# Editing a minibinder against an anti-sigma factor antagonist

The target is an anti-sigma factor antagonist from Paracoccaceae, possibly one domain of it.

Target sequence: MNVREQERGNVLVLSIDEKRLDAHKAPRLREEIISRIDQGRHLIVIDLAATEFMDSSGLGALVSCLKRLGPQGGIAVASIGSSVSRLFSLTRMNRVFSLHDSVDEAVAQLES

Starting binder, 93 residues: SIAELARALLSLANVAIDFRAEVERRYPNRARFSDSIEDSKKEVKSIARRLEAALAGKGGRPDEFSPEDEELFEELADFVAEQFRYLFRFLRQ

The two are predicted to dock like this:
Amino acid sequence: MNVREQERGNVLVLSIDEKRLDAHKAPRLREEIISRIDQGRHLIVIDLAATEFMDSSGLGALVSCLKRLGPQGGIAVASIGSSVSRLFSLTRMNRVFSLHDSVDEAVAQLES
Amino acid sequence: SIAELARALLSLANVAIDFRAEVERRYPNRARFSDSIEDSKKEVKSIARRLEAALAGKGGRPDEFSPEDEELFEELADFVAEQFRYLFRFLRQ
């Protein structure tokens, strides 16, 4: 799994270079994010601009990351396509995750 | 498919219940919930049984949920989201 990192102040932006985040990729997605959390990164933007599809396994990976993060941080999700947005809406997880049209908006939200 | 989404949402519901239990154990004086953990587990199990029965009755065809089955799916989705929303809001304070 190719993951690009970008530092934006105290926010770590992780750009996920995967077209599909399904049961095959979900364990690796979780591992990539959790490793940064364990290294002390508490403000994380997950950039899904390259992702065209995500199923409940990918969503479960993101939920596991929130659980690991704990009380002092935040995860925002940016640049989601229509298919991924529909998954969040159908599962009501748009009420749980901070979803943004762009990385810039997500970074601004986490720094506020 | 809707059937796969329902099964995954049931899995997420169990994660939410386990997470809630951990929060209550770790922060007993700060955590307040509208329902007990045992009531939440019973509710999830009841919805799960009804969804599984509906799926079995339809021969495992995911796109033939009845309006009643869709209502159960929506109820579970709302429950799961509320549990996570409360827990993450609580932890961010």
């Amino acid at each position: 799994m190719n993951v690009r990192e970008q530092e934006r102040g105290n926010v770590l932006v992780l750009s996920i270079d995967e077209k599909r985040l399904d049961a095959h990729k979900a364990p690796r997605l979780r591992e990539e994010i959790i490793s940064r959390i364990d290294q002390g990164r508490h403000l994380i933007v997950i950039d899904l601009a390259a992702t065209e599809f995500m199923d409940s396994s990918g969503l479960g990976a993101l939920v596991s990351c929130l659980k690991r993060l704990g009380p002092q941080g935040g995860i925002a999700v940016a640049s989601i396509g229509s298919s991924v947005s529909r998954l969040f809406s159908l599962t009501r997880m748009n009420r749980v995750f901070s979803l943004h049209d762009s990385v810039d908006e997500a970074v601004a939200q986490l720094e506020s | 498919s809707i059937a796969e989404l329902a099964r995954a949402l049931l899995s997420l519901a169990n994660v939410a219940i386990d997470f809630r239990a951990e929060v209550e154990r770790r922060y007993p004086n700060r955590a307040r919930f509208s329902d007990s953990i045992e009531d939440s587990k019973k509710e999830v199990k009841s919805i799960a049984r009804r969804l599984e029965a509906a799926l079995a009755g339809k021969g495992g065809r995911p796109d033939e949920f009845s309006p009643e089955d869709e209502e159960l799916f929506e109820e579970l989705a709302d429950f799961v989201a509320e549990q996570f929303r409360y827990l993450f809001r609580f932890l961010r304070q």

All structures here are computed, and every binding outcome is a prediction drawn from them rather than a measurement.

## Helix 3 and the loop at Y27

Problem 1. The starting binder has no reliable placement on the target, so its contacts are unknown. What is the expected effect of A81M and F88V, both in helix 3?

Solution. They are expected to diminish binding. The variant also lacks a reliable placement, so contacts offer no explanation.

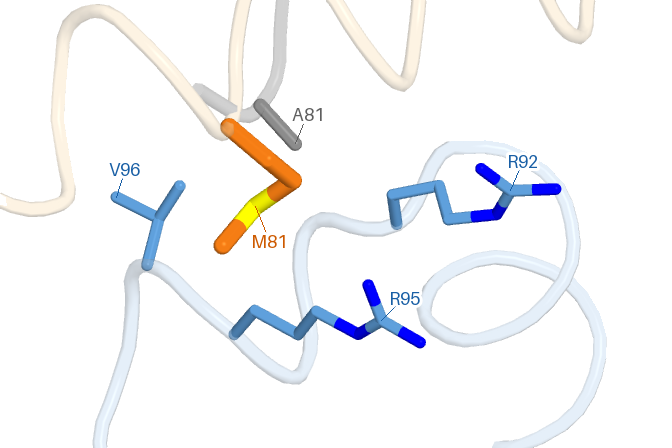
A81M near target R92, R95 and V96, with the old side chain gray, the new one orange and target residues blue. Only one of the repeated predictions is pictured each time, with dashes for its possible hydrogen bonds; the text follows the consensus of the predictions, so the two can differ.

Problem 2. Is F88V with the loop edit Y27V a help, a hindrance or neither?

Solution. A predicted hindrance. Two aromatic rings give way to small branched side chains, and placement stays uncertain.

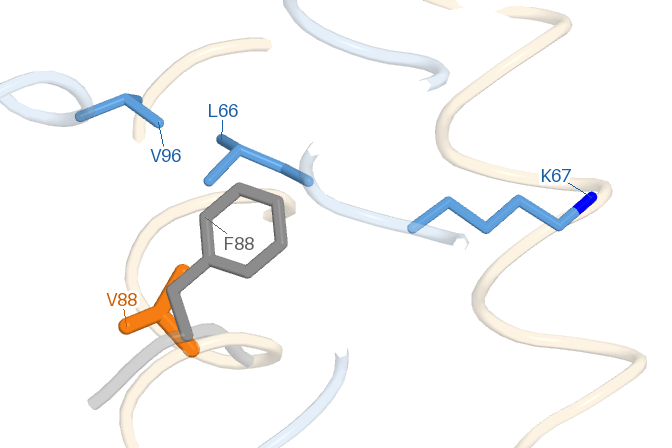
F88V near target L66, K67 and V96.

Problem 3. Do E74Q and A81Y, removing a charge and adding a ring in helix 3, push affinity up or down?

Solution. Down, in the prediction, again without a dependable structure to explain it.

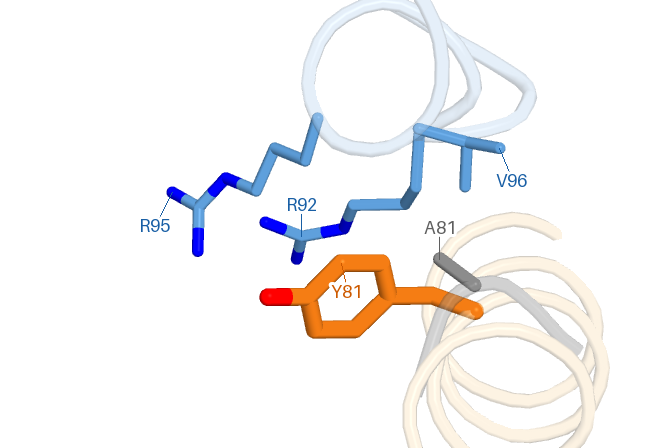
A81Y near target R92, R95 and V96.

Problem 4. Do F73V and A77W, shifting aromatic bulk along helix 3, improve affinity?

Solution. No, predicted affinity drops and docking remains unresolved. The starting design is still the running best.

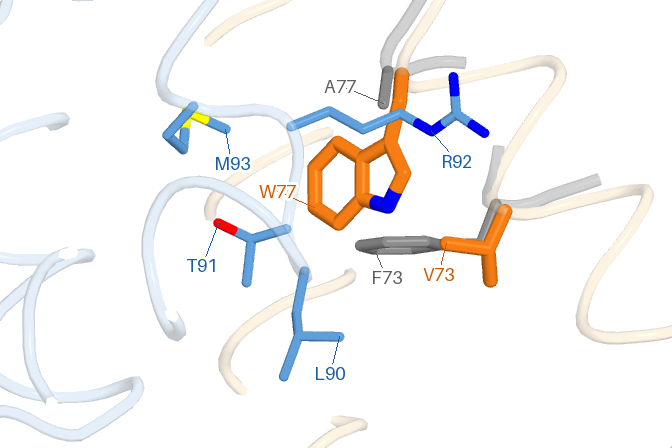
A77W and F73V near target L90, T91, R92 and M93, with the old binder laid onto the new pose.

## Helix 1

Problem 5. Is V15I, in helix 1, expected to increase affinity?

Solution. Yes, an increase is expected, and V15I enters the running best. The binder now docks credibly, with I15 grazing target G60 and V63. Its extra carbon may help fill the space left by glycine's missing side chain.

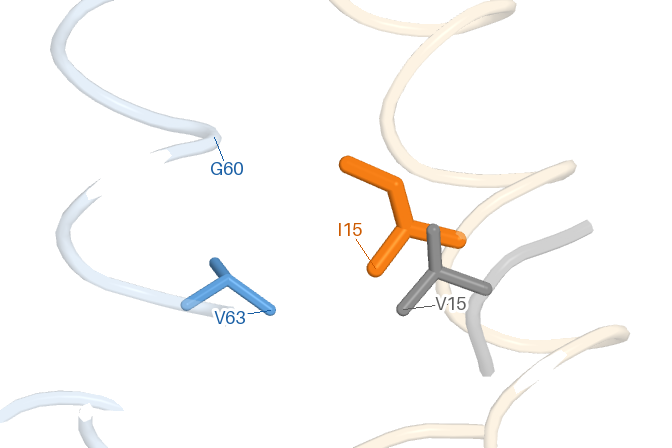
V15I beside target G60 and V63.

Problem 6. Binder L5 rests on target L90, L9 rests on target T91, and S11 has no consistent partner. What should L5I, L9T and S11V do?

Solution. They are expected to enhance binding, and all are kept. I5 retains target L90, T9 only brushes T91, and V11 meets S56. Binder E4 and F88 gain target F53 and K67 respectively, while binder A77 and L91 lose target R92 and P71. The binder may sit better overall, but no single edit can be credited.

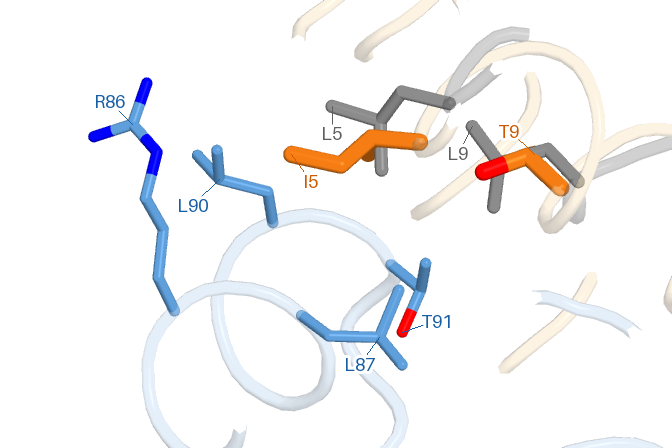
L5I and L9T beside target R86, L87, L90 and T91.

## Where both helices meet the target

Problem 7. Binder F19 lies against target K67, A81 against target R92, and F84 against target V63, M93 and V96. Are F19Y, A81V and F84D a help or a hindrance?

Solution. A large predicted hindrance, and reliable docking is lost. F84D is the likeliest cause, since burying a charge against hydrophobic residues is costly, though it is not tested alone.

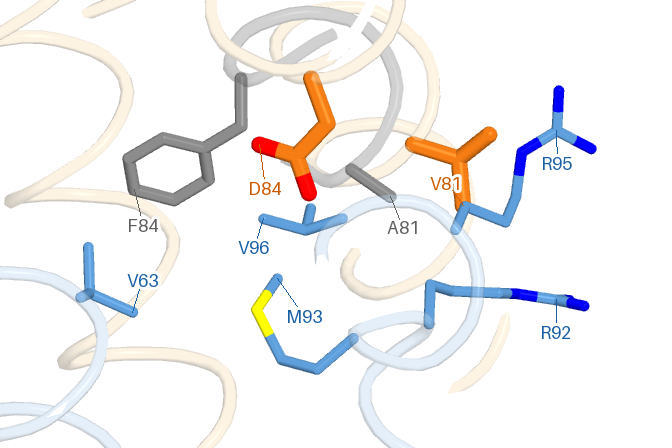
A81V and F84D near target V63, R92, M93, R95 and V96.

Problem 8. Binder E4 contacts target F53, and binder R92, in helix 3, grazes target P71. Do E4D and R92L push affinity up or down?

Solution. Far down, by prediction, leaving no trustworthy pose. Aspartate has less reach than glutamate, but these modest contacts do not explain so large a loss.

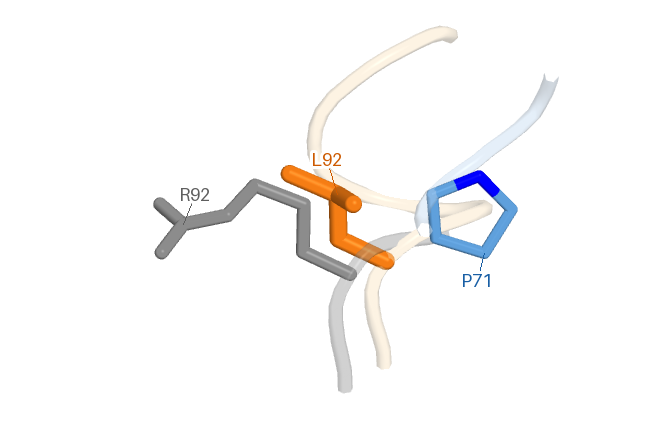
Binder R92L near target P71.

Problem 9. In helix 1, R7 brushes target S56 and A8 sits against it, while binder F88 covers target L66, K67 and V96. Do R7S, A8S and F88V improve affinity?

Solution. No, predicted affinity drops sharply and placement becomes uncertain. Valine may be too short at 88, and serines favor helices less than the residues they replace. The effects cannot be separated.

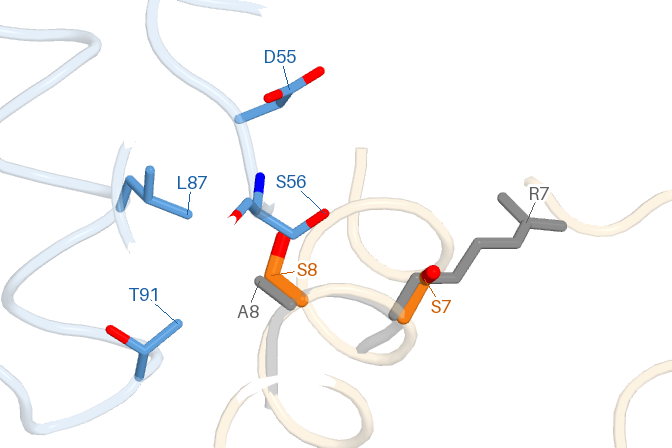
A8S and R7S near target D55, S56, L87 and T91.

Problem 10. Binder E22 forms a salt bridge with target K67, D78 bridges target R92 and R95, and A81 touches target R92. Are E22I, D78F and A81V expected to increase affinity?

Solution. No; a large decrease is expected, with no dependable pose. Stripping acidic partners from three positive target residues is a plausible cause, though A81V may contribute.

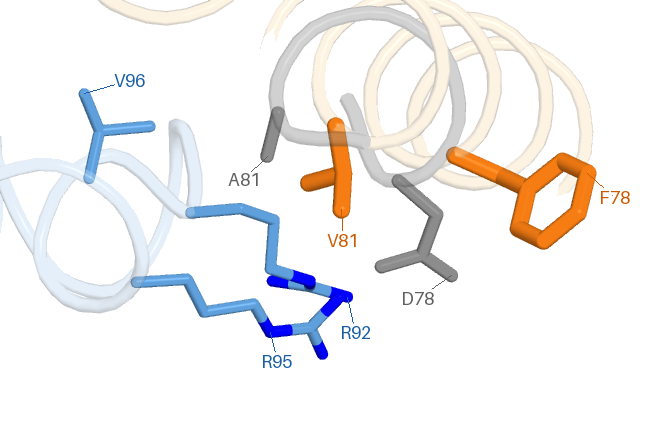
D78F and A81V near target R92, R95 and V96, with the variant laid onto the earlier design's pose.

## The edge from target L90 to R95

Problem 11. What is the expected effect of D78L alone, replacing the binder's bridge to target R92 and R95?

Solution. It is expected to diminish binding. L78 still leans on target R92 but cannot offset its charge. Binder R85 now lies near the like-charged target R95, and binder E4 leaves target F53. The lost charge pairing probably matters most.

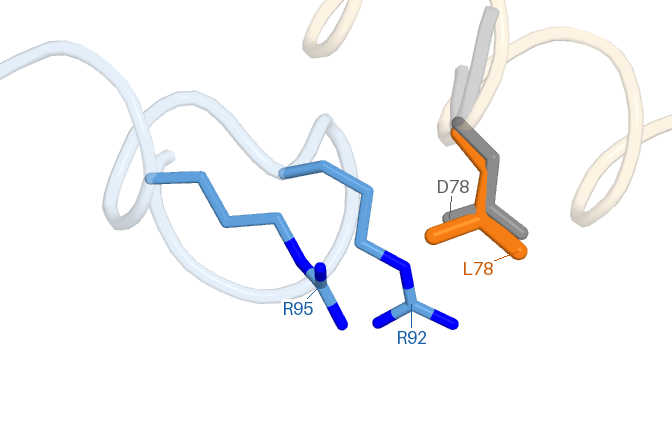
D78L beside target R92 and R95.

Problem 12. Binder I5 rests on target L90. Is I5E a help or a hindrance?

Solution. A predicted hindrance. E5 still reaches L90, but a carboxylate probably suits that oily neighbor poorly. Binder A81 gains target R95, while binder R85 loses its hydrogen bond to that residue's backbone and E4 loses target F53. The running best remains the design from step 6.

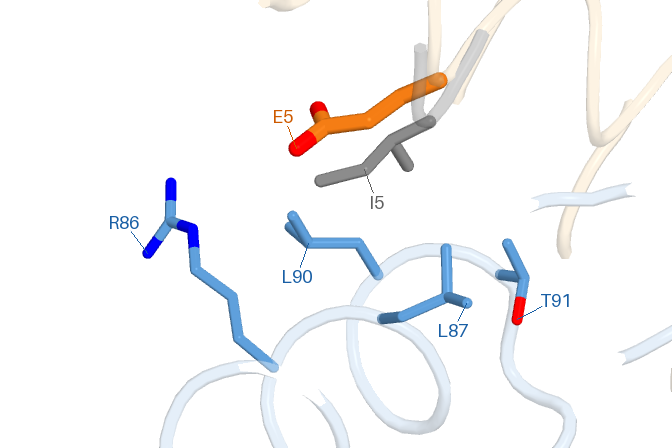
I5E beside target R86, L87, L90 and T91.

## Around target K67

Problem 13. Binder F19 and F88 both touch target K67, and F88 also meets L66 and V96. Do F19W and F88L push affinity up or down?

Solution. Far up, in the prediction, and both join the running best. W19 lies against target K67, while L88 holds only L66. Binder I15 and L91 settle onto target V63 and P71, as V11 and L12 slip from target S56 and T91. Tryptophan's broad ring may cover the lysine's carbon chain better, and leucine may ease crowding while reaching farther than valine. Neither edit is isolated.

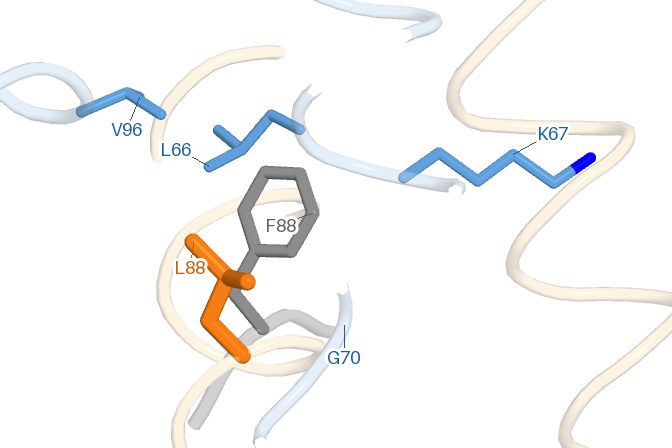
F88L beside target L66, K67, G70 and V96.

Problem 14. Binder D18 and A21, in helix 1, have no regular target partners. Do D18E and A21S improve affinity?

Solution. Yes, predicted affinity improves, and both are kept. E18 forms a salt bridge with target K67, while S21 stays unengaged. Glutamate's longer reach is the likely reason, although the edits come together.

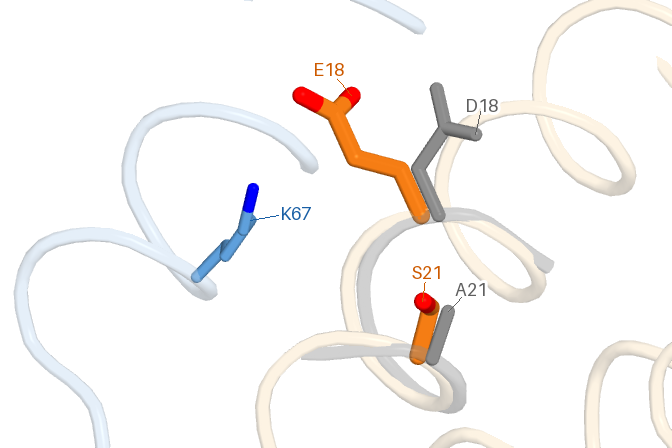
D18E and A21S near target K67.

## The hydrophobic patch and its borders

Problem 15. In the running best, binder L12 nestles among target L59, V63, T91 and M93. Is L12A expected to increase affinity?

Solution. No; little change is expected, and the edit is not kept. A12 loses those contacts, but binder I15, W19 and A77 gain target K67, G70 and R92 respectively, which may compensate.

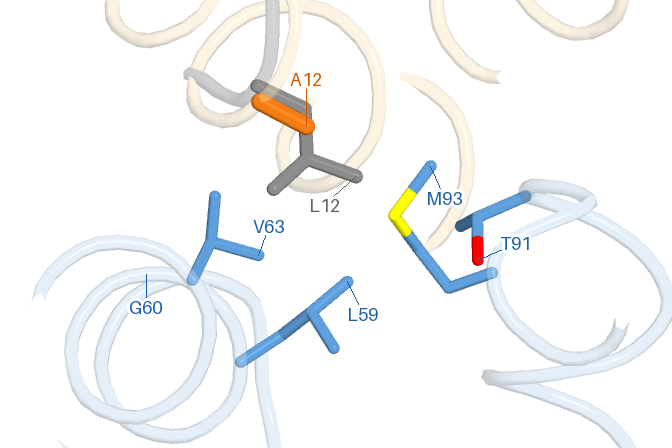
L12A near target L59, G60, V63, T91 and M93.

Problem 16. Binder F73 makes no lasting target contact. What is the expected effect of F73N?

Solution. Essentially none, so F73 stays. N73 hydrogen-bonds to the backbone of target L90, and binder A77 and L88 gain target R92 and G70. The new bond may merely replace one to water.

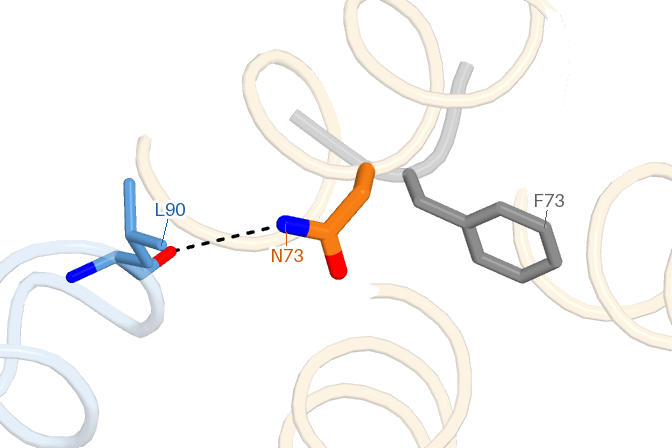
F73N beside target L90.

Problem 17. Binder A81 touches target R92, while R85 lies along target R95 and hydrogen-bonds to its backbone. Are A81S and R85D a help or a hindrance?

Solution. A large predicted hindrance. S81 keeps target R92 and hydrogen-bonds to R95, and binder E74 and A77 gain a salt bridge and a contact with target R92. D85, however, disengages. Arginine's reach and backbone bond may outweigh an apparently better charge match, though A81S could share the blame.

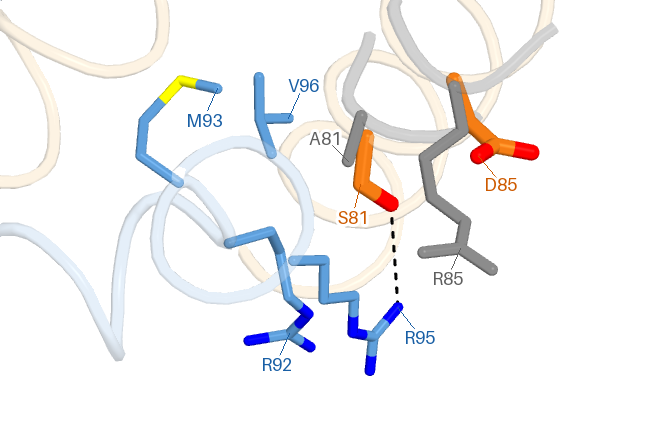
A81S and R85D near target R92, M93, R95 and V96.

Problem 18. Binder E4 hydrogen-bonds to the side chain and backbone of target S56, despite pressing against the like-charged D55. Binder I15 covers target G60 and V63. Do E4K and I15K push affinity up or down?

Solution. Down, by prediction. K4 loses those hydrogen bonds, touches target F53 and nears the positive target R20. K15 retains only G60, though binder V11 regains target S56. Both the lost bonds and the charge on a nonpolar patch may hurt.

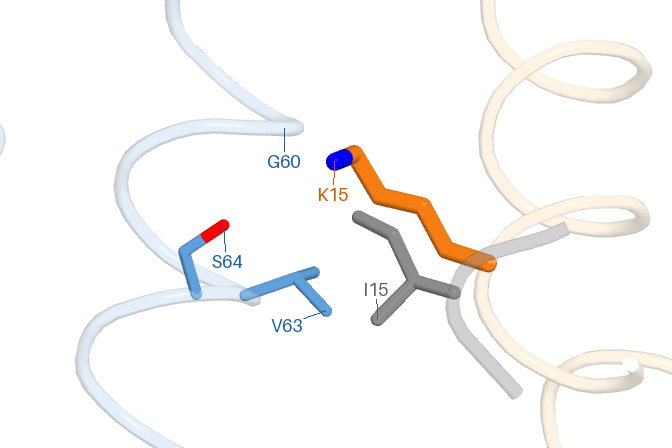
I15K beside target G60, V63 and S64.

Problem 19. Binder F84 covers target V63, M93 and V96, and binder R92 touches target P71. Do F84M and R92P improve affinity?

Solution. No, predicted affinity is about steady, and neither is kept. M84 holds the same three partners, suggesting that a flexible hydrophobic chain can replace the ring. P92 touches target R68. Binder V11 and L91 gain target S56 and Q72, while I15 loses target V63.

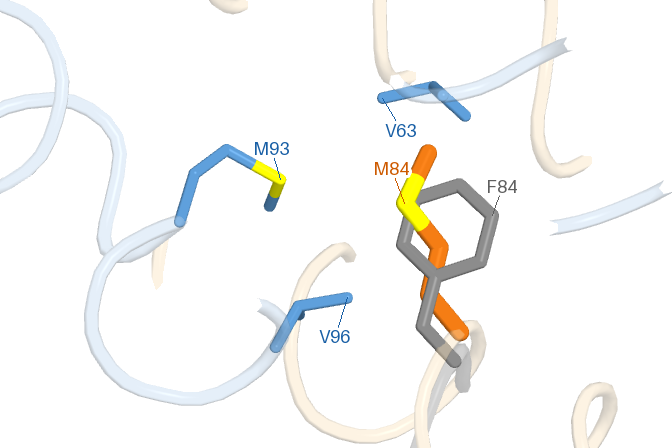
F84M beside target V63, M93 and V96.

## What this target wants

The overall best comes from step 14 and carries L5I, L9T, S11V, V15I, D18E, F19W, A21S and F88L. It has a confidently modelled interface and is predicted to bind far better than the start.

Final sequence: SIAEIARATLVLANIAIEWRSEVERRYPNRARFSDSIEDSKKEVKSIARRLEAALAGKGGRPDEFSPEDEELFEELADFVAEQFRYLLRFLRQ

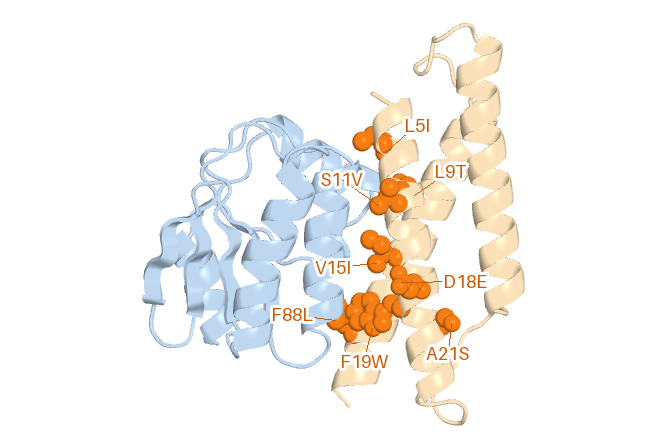
The final complex, with the target pale blue, the binder pale orange and side chains that differ from the start as orange spheres.

The predictions favor hydrophobic side chains from binder helices 1 and 3: I5 on target L87 and L90, I15 on G60 and V63, phenylalanine or methionine at binder 84 on target V63, M93 and V96, and L88 on target L66. Binder L12 also covers this surface, though alanine is tolerated there. Binder A8 and A81 sit close to target S56 and R92, and every variant replacing them fares worse, always alongside other edits.

Around that patch, the predictions favor partners for the target's positive residues: binder E18, W19 and E22 around target K67, and binder D78 between target R92 and R95. They also favor keeping the hydrogen bonds from binder E4 to target S56 and from binder R85 to the backbone of target R95.

They disfavor glutamate at binder position 5 and leucine at 78. Less certainly, since those edits come in groups, they disfavor charge at 15 or 84, valine at 88 and aspartate at 85.